Side-chain changes in a minibinder directed at IscA

The target is the iron-binding protein IscA from Gammaproteobacteria.

Target sequence: MAITLTDTAAQRIRDFLDKRGKGIGLRLGVKPSGCSGMAYVMEFADELQDEDQVFEDKGVKLIIDPKSLLYLDGTELDYAKEGLNEGFKFNNPNEKDRCGCGESFTV

Starting binder sequence: GHHHYRYQIVILRDPDDDEVEVFVNVTSDEGKKYVFTFYFKKDTSDEEIERRAKKEMREYIKKLQ

Folding the sequences together gives this model.
């Protein structure tokens, strides 16, 4: 078991795929971004590649290459609302282990 | 005072869309949460998106002080 979806994320992804009218699922990738962060890439997929691993949760196919799976294992993908803003959010336990600090800047 | 911010960048691409939607999820060390949304052209690299989204996010938070 590698990655799970919250109900809200799964519904949002299904809604996107329905509006597209095509696609087999959602491709997920990740890489470290600076000292304190991760960059996640989500891309709607129309076909599989030879090395893809496919997982399914809540009726959504998630397509992940082996390198990204190392970073993504144990992640919960959510669709979160914060006031008037909303968006996809990765609840990834591995983020805390990579740096342990946020960027320090004056605010 | 200085505050530490943790963030993640989420890039949402659709091969059929010329526009890339980018979410930046930010949490302060005090637990305050922000979500920023940015849009880029399809041919913008992931590295350039990261650089520009981080810059805009930091400038916005800086102005809140």
């Amino acid at each position: 078991m590698a990655i799970t979806l919250t109900d809200t994320a799964a519904q949002r992804i299904r809604d996107f795929l329905d509006k597209r009218g095509k696609g087999i699922g959602l491709r997920l990738g990740v890489k470290p971004s600076g000292c304190s962060g991760m960059a996640y890439v989500m891309e709607f997929a129309d076909e599989l590649q030879d090395e893809d691993q496919v997982f399914e949760d809540k009726g959504v196919k998630l397509i992940i290459d082996p390198k990204s799976l190392l970073y993504l294992d144990g992640t919960e993908l959510d669709y979160a609302k914060e006031g008037l803003n909303e968006g996809f959010k990765f609840n990834n336990p591995n983020e805390k282990d990579r740096c342990g600090c946020g960027e320090s800047f004056t605010v | 005072g200085h505050h530490h911010y943790r963030y993640q960048i989420v890039i949402l691409r659709d091969p059929d869309d010329d526009e890339v939607e980018v979410f930046v999820n930010v949490t302060s060390d005090e637990g305050k949460k922000y979500v920023f949304t940015f849009y880029f052209k399809k041919d913008t690299s992931d590295e350039e998106i990261e650089r520009r989204a981080k810059k805009e996010m930091r400038e916005y938070i800086k102005k809140l002080q």

All structures and binding effects described here are computed predictions, and experiments might show something different.

The first mutant carries D16Y, at a binder loop position where Asp16 forms salt bridges with target Arg20 and Lys22 but lies near the target's like-charged Asp46. Following D16Y, the complex is predicted to be about equally stable. The tyrosine rests against Arg20 and Lys22, so new packing and relief from repulsion may offset the lost salt bridges. The starting design is retained.

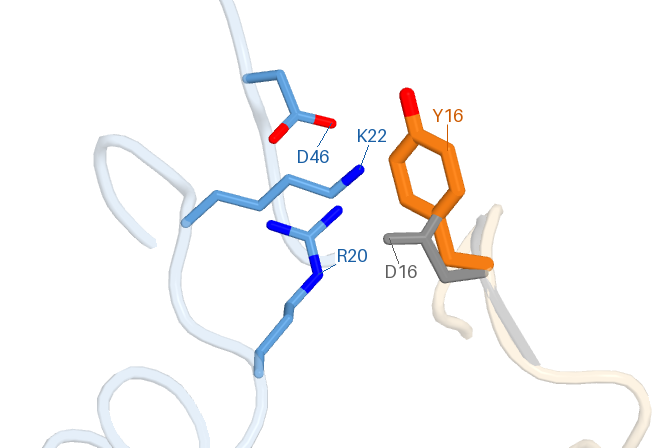
The D16Y site, with the old side chain in gray, the new one in orange, and target Arg20, Lys22 and Asp46 in blue. Only one of the repeated predictions is pictured each time, with dashes for its possible hydrogen bonds; the text counts only contacts that most of the models share.

The change H2I replaces a loop histidine that lies against target Thr106. With this mutant, binding is expected to stay level with the starting design. Isoleucine touches the same threonine, which suggests that the contact does not depend on histidine's ring. The change is not kept.

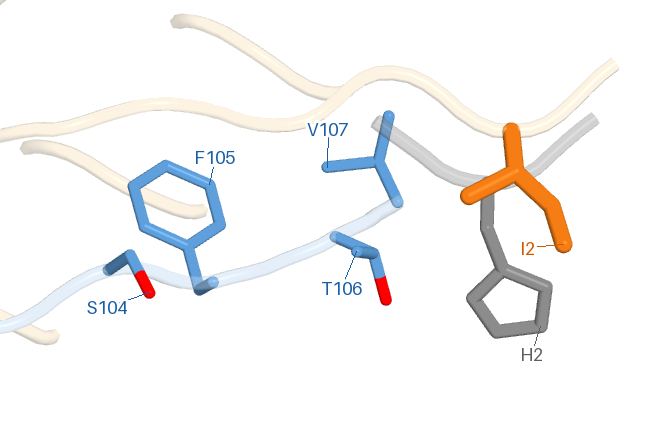
H2I beside target residues Ser104 to Val107.

In H4F/R6E/K62I, the binder's His4 and Arg6, on its first strand, have no steady target partner, and its helical Lys62 only grazes target Val107. The modelled grip on the target neither tightens nor loosens. Binder Phe4 meets target Ser104 and Thr106, Ile62 meets Val107, and Glu6 makes only marginal contact. Losses elsewhere, at target Thr106 and Ser33, may cancel these gains, and the mutant is set aside.

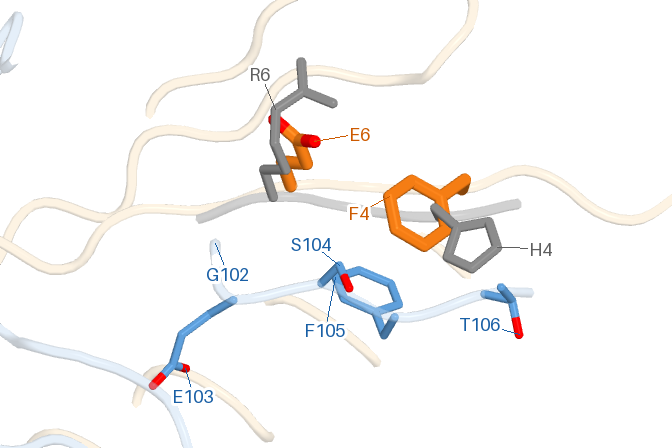
H4F and R6E alongside target residues Gly102 to Thr106.

F23Y adds a hydroxyl to a ring on the binder's second strand that lies against target Gly87 and Phe88. Following this change, the predicted complex is more stable, and the mutant becomes the best design so far. The ring keeps the same partners, while binder Thr37 gains a hydrogen bond to the backbone of target Glu86 and binder Glu47 a salt bridge with target Lys31. The binder may settle slightly differently, but the ring's own contacts do not explain the gain.

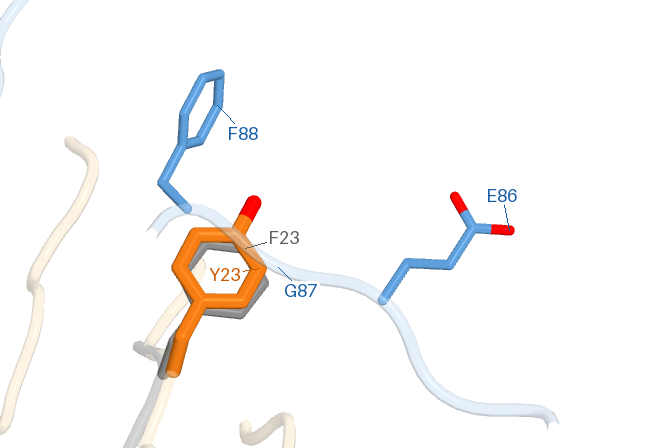
F23Y with target Glu86, Gly87 and Phe88.

K33R/R58I/I61M alters binder Lys33, which touches target Glu82 near the like-charged Lys89, and two helix residues that lean on target Phe105. Binding is expected to stay level with the best design so far. Binder Arg33 forms a salt bridge with Glu82, while Ile58 and Met61 both still reach Phe105. An exposed ion pair, with Lys89 still close, is probably worth little. The mutant is not adopted.

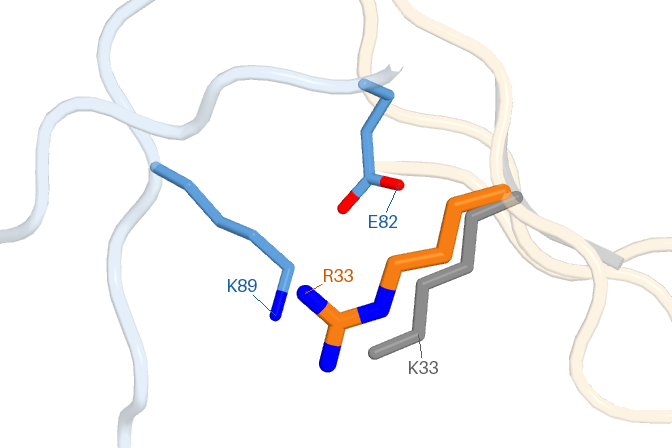
K33R near target Glu82 and Lys89.

In H3Q/V35I/R58I, binder His3 pairs through its backbone with target Val107, and Arg58 touches target Phe105. Val35, on the binder's third strand, contacts target Glu82, Asn85 and Glu86, and its backbone hydrogen-bonds to Asn85. The predicted grip tightens, and all three changes are carried forward. Gln3 and Ile58 keep their predecessors' contacts, whereas Ile35 extends to target Ala80 and Lys81. This broader packing plausibly outweighs the loss of the Asn85 hydrogen bond and of binder Glu47's salt bridge, although no mutant isolates its contribution.

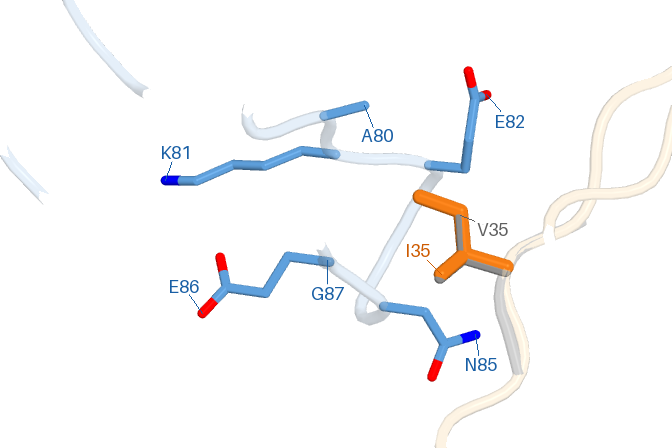
V35I among target Ala80, Lys81, Glu82, Asn85 and Glu86.

I11Y/I35F/I61W puts aromatic rings in place of three binder isoleucines. Ile11 pairs with the backbone of target Tyr40 and Met42, Ile35 occupies the patch just described, and Ile61 touches target Phe105. Following these changes, the complex is predicted to be far less stable, and they are discarded. Tyr11 adds contacts with target Lys31, Ala39 and Val41, Phe35 trades target Lys81 and Glu86 for Lys89, and Trp61 stays on Phe105. However, the binder's N-terminal residues lose contacts with target Thr106 and Val107, suggesting that the combined bulk disturbs the fit.

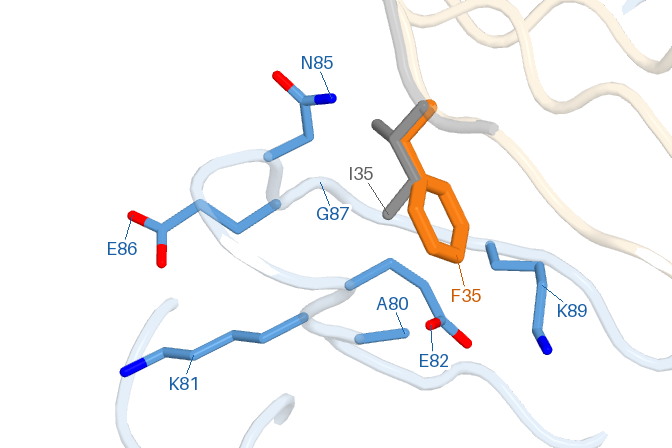
I35F with target Ala80, Glu82, Asn85, Lys89 and their neighbours.

D16Y is next made in the best design so far, where binder Asp16 still bridges to target Arg20 and Lys22. Binding is expected to remain about the same, and aspartate stays. This time the tyrosine lies against Lys22 alone, and binder Tyr7 loses its packing with target Gly102. The loop's salt bridges seem to bring little net benefit.

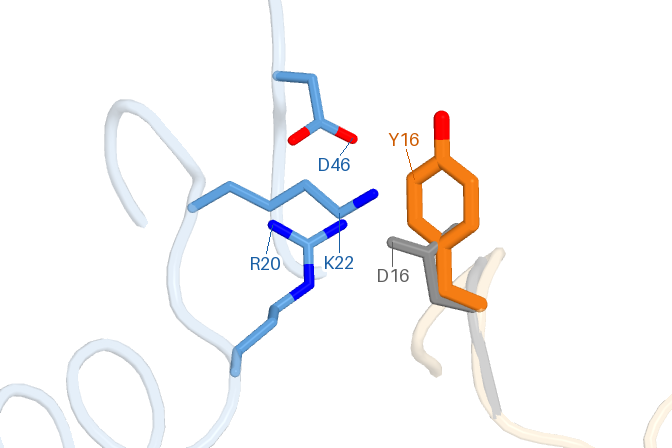
D16Y with target Arg20, Lys22 and Asp46.

D16E lengthens that same salt-bridging side chain while preserving its charge. The computed grip is neither tighter nor looser, so the change is not kept. Glutamate pairs with target Lys22 but not Arg20 and remains near target Asp46, while binder Glu47 regains its bridge to target Lys31. Binder position 16 appears tolerant in both size and charge.

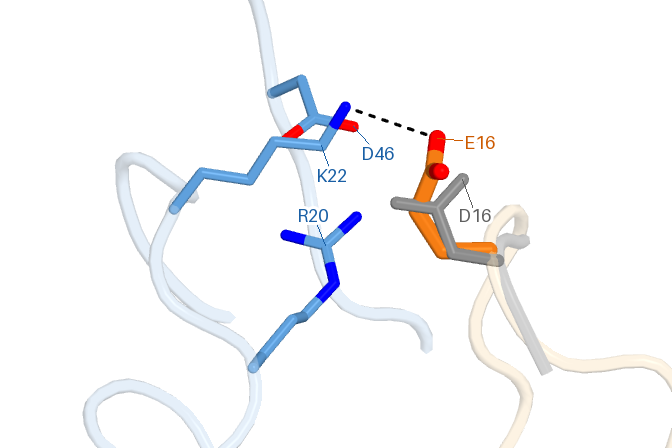
D16E with target Arg20, Lys22 and Asp46.

In R13E/Y23S/I35V, binder Arg13 touches target Glu43 and pairs with the backbone of Met42 and Phe44, Tyr23 covers target Gly87 and Phe88, and Ile35 sits by target Glu82. Following these changes, the modelled complex is less stable, and the mutant is dropped. Glu13 keeps the backbone bonds but places a negative charge beside Glu43. Ser23 scarcely reaches Gly87, and Val35 gives up target Ala80 and Lys81 while recovering the bond to Asn85. Repulsion and reduced packing could both contribute.

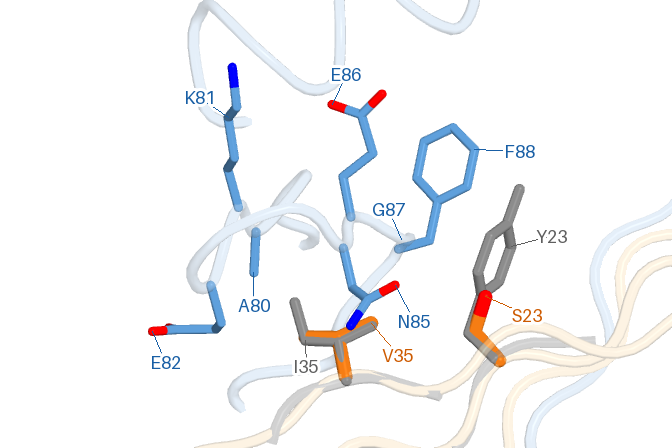
I35V and Y23S facing target Ala80 to Glu82 and Asn85 to Phe88.

K41R/E56L/K62L changes two binder residues without steady target contact, together with Lys62, which now rests on target Val107. Binding is expected to match the best design so far, which stands. Arg41 and Leu56 remain uninvolved, and Leu62 keeps the Val107 contact, probably because leucine can substitute for the hydrocarbon part of lysine.

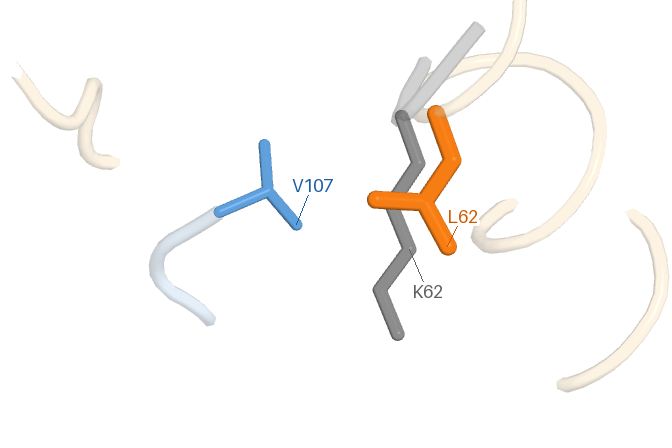
K62L next to target Val107.

In R6F/L12F/E50T, binder Arg6 only skims the target, Leu12 sits among target Phe16, Met42, Phe44 and Phe88, and Glu50 hydrogen-bonds to target Ser33 and touches Ala39. The predicted grip neither tightens nor loosens, and the changes are left behind. Phe12 keeps its hydrophobic neighbours and adds target Leu26, Phe6 remains peripheral, and Thr50 loses the hydrogen bond and most of its packing. The pocket seems able to accept a ring, though any benefit may be masked by the other changes.

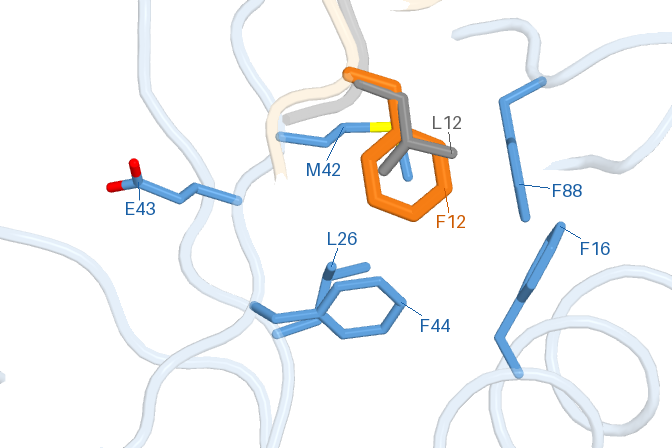
L12F among target Phe16, Leu26, Met42, Phe44 and Phe88.

Y5F/I9V/N25D involves three binder strand residues. Tyr5 pairs with the backbone of target Phe105 and lies against Phe105 and Val107, Ile9 pairs with target Tyr40, and Asn25 hydrogen-bonds to the backbone of target Phe88 while touching Lys89. Following these changes, the complex is predicted to be about as stable as before. Phe5 and Val9 preserve their contacts, so the tyrosine hydroxyl looks dispensable. Asp25 exchanges its hydrogen bond for a salt bridge with Lys89, perhaps an even trade. None is carried forward.

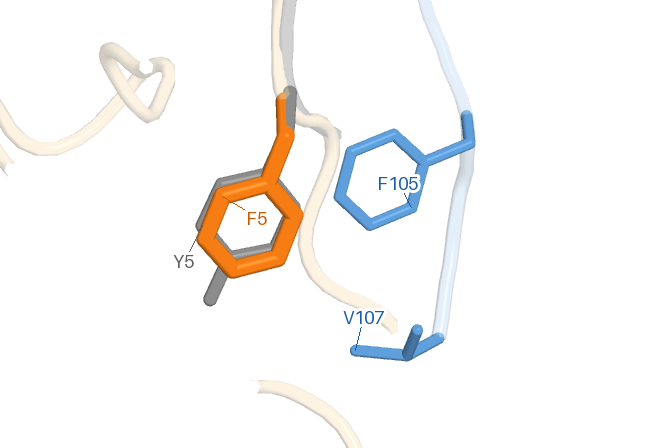
Y5F with target Phe105 and Val107.

Y5K/I35M/K62R replaces binder Tyr5 and Lys62, which share target Val107, and Ile35 on the patch around target Glu82. With this mutant, binding is expected to decrease relative to the best design so far, which is retained. Lys5 still touches target Phe105 but loses the backbone bond and Val107, and Arg62 also leaves Val107. Met35 shifts from target Ala80 and Lys81 toward Gly87. A poorer hold on the target's C-terminal strand is a likely cause, although the methionine may share responsibility.

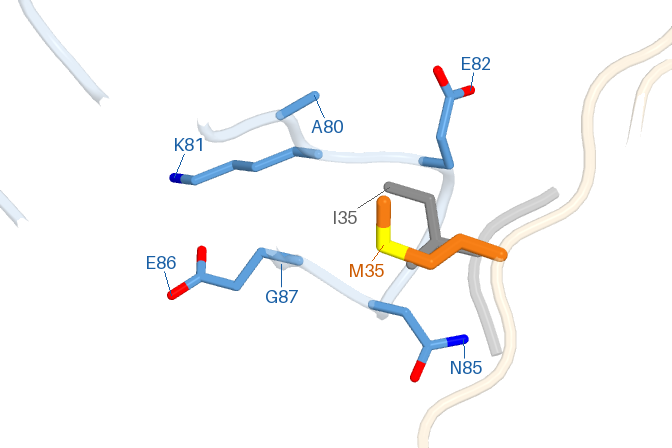
I35M beside target Ala80 to Glu82 and Asn85 to Gly87.

In H4I/I9V/D46Q, binder His4 hydrogen-bonds to target Ser104, Ile9 pairs with target Tyr40, and the binder's own Asp46, in its helix, forms a salt bridge with target Lys31. The modelled grip is essentially unchanged, and the mutant is not adopted. Ile4 only brushes target Phe105 and Thr106, Val9 keeps the backbone pairing, and Gln46 touches Lys31 without the charge pair. Neither lost polar interaction appears essential.

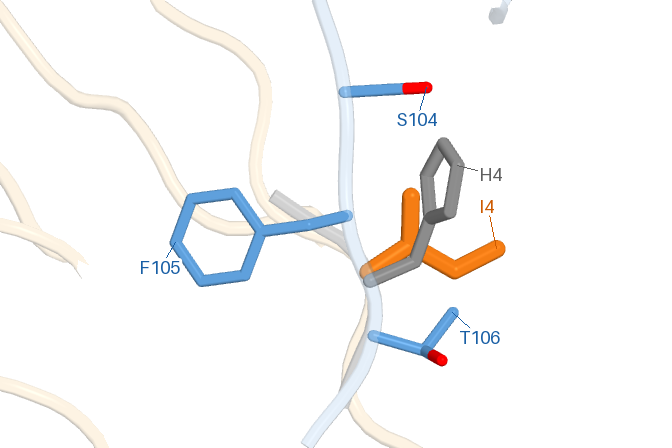
H4I near target Ser104, Phe105 and Thr106.

I9V/I11M/T37I changes two binder isoleucines that pair with the target backbone at Tyr40 and Met42, plus Thr37, now in only slight contact with target Glu86. Following these changes, the computed complex is about equally stable, and none is kept. Val9 and Met11 maintain the pairing, and Ile37 meets target Asn85. Positions 9 and 11 seem to act mainly through their backbones, which these modest replacements preserve.

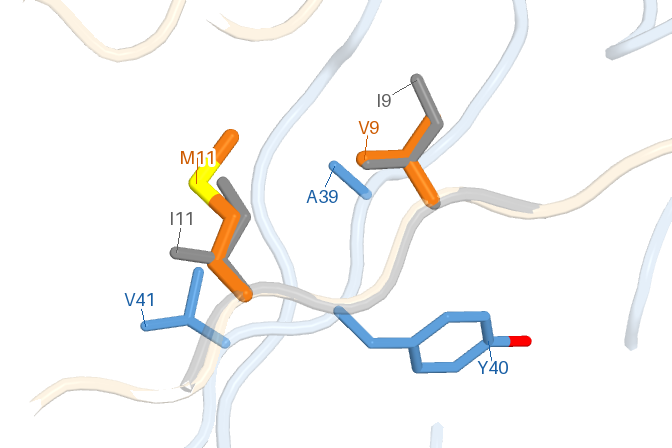
I11M and I9V along target Ala39, Tyr40 and Val41.

Y5V/V10R/N25L replaces binder Tyr5 on target Phe105 and Val107, Val10 among target Tyr40, Met42, Phe88 and Phe90, and Asn25 at target Phe88 and Lys89. Binding is expected to fall far below that of the best design so far, and the mutant is rejected. No reliable bound arrangement emerges, so its contacts cannot be described. Forcing a long, charged arginine into a hydrophobic cluster is the most plausible cause, but the other two changes cannot be excluded.

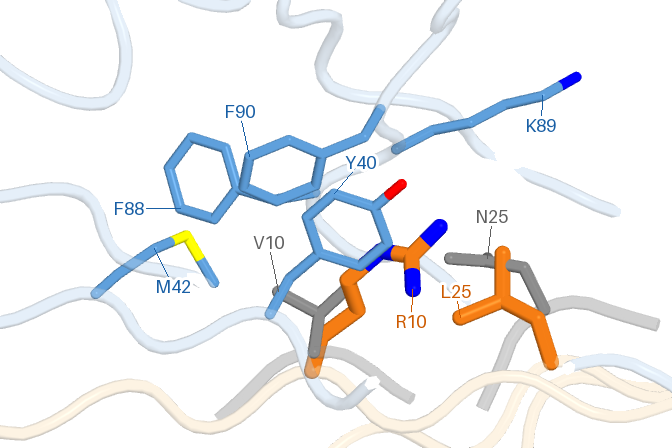
V10R and N25L with target Tyr40, Met42, Phe88, Lys89 and Phe90.

Y5T/D14S/K62A alters binder Tyr5 and Lys62 at the target's C-terminal strand, and loop residue Asp14, which touches target Phe44 and forms a salt bridge with Arg20. The predicted grip loosens, so the changes are discarded. Thr5 still touches target Phe105 but loses its backbone bond and the Val107 contact, and binder Gln3 no longer pairs with Val107. Ser14 lacks the salt bridge, and Ala62 has no steady partner. Fraying of the strand pairing and loss of the charge pair may both matter.

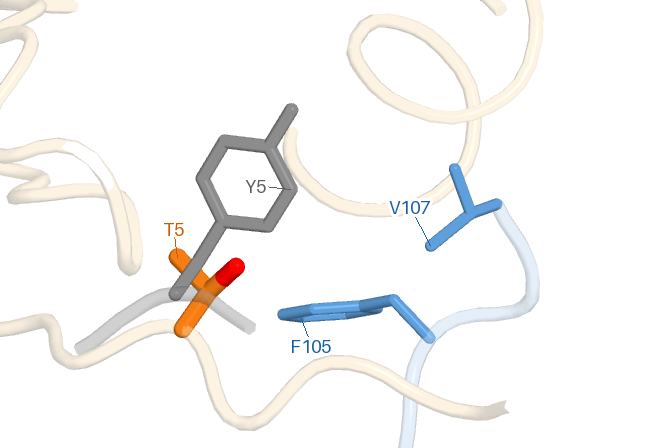
Y5T with target Phe105 and Val107.

In P15K/E50I/M57A, binder loop residue Pro15 touches target Glu43, while in the helix Glu50 contacts target Ser33 and Ala39 and Met57 touches target Phe105. Following these changes, the complex is predicted to be more stable, and all three are kept. Lys15 forms a salt bridge with target Asp46, despite lying near target Arg20 and Lys22. Ile50 rests on Ala39 without the Ser33 hydrogen bond, and Ala57 makes no steady contact. Binder Ile9, Ile11 and Val26 gain packing with target Ala39, Val41 and Phe105, respectively. The new charge pair and a closer fit are both plausible explanations, and their effects cannot be separated.

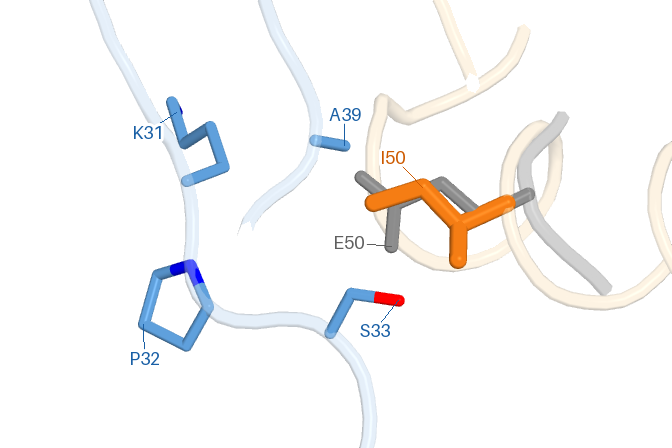
E50I near target Lys31, Pro32, Ser33 and Ala39.

This mutant is the best design overall. It carries H3Q/P15K/F23Y/V35I/E50I/M57A/R58I and is predicted to bind far better than the starting design, with a confidently modelled interface.

Final binder sequence: GHQHYRYQIVILRDKDDDEVEVYVNVTSDEGKKYIFTFYFKKDTSDEEIIRRAKKEAIEYIKKLQ

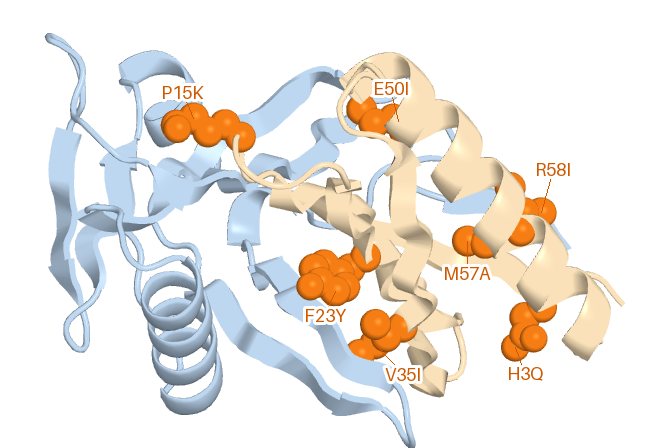
The whole final complex, with the target in pale blue, the binder in pale orange and the side chains that differ from the start as orange spheres.

The predictions favor a binder whose first strand pairs with two stretches of IscA backbone: binder positions 3, 5 and 7 with target Val107, Phe105 and Glu103, and positions 9, 11 and 13 with target Tyr40, Met42 and Phe44. Along this strand they favor an aromatic ring at 5, a small hydrophobic residue such as valine at 10, and leucine or phenylalanine at 12. Tyrosine at binder position 23 is the only gain traced to a single change. Isoleucine at 35, and lysine at 15 with isoleucine at 50 and alanine at 57, are supported only in combinations, as is keeping Asp14 opposite target Arg20. Binder positions 2, 4, 6 and 16 are permissive, and extra salt bridges from 25 or 33 bring no evident benefit.

The predictions disfavor mutants that put a charge at binder position 10, remove the ring at 5 or 23, set an acid at 13 beside target Glu43, or crowd positions 11, 35 and 61 with aromatic rings together. Each of these cautions is inferred from mutants carrying several changes.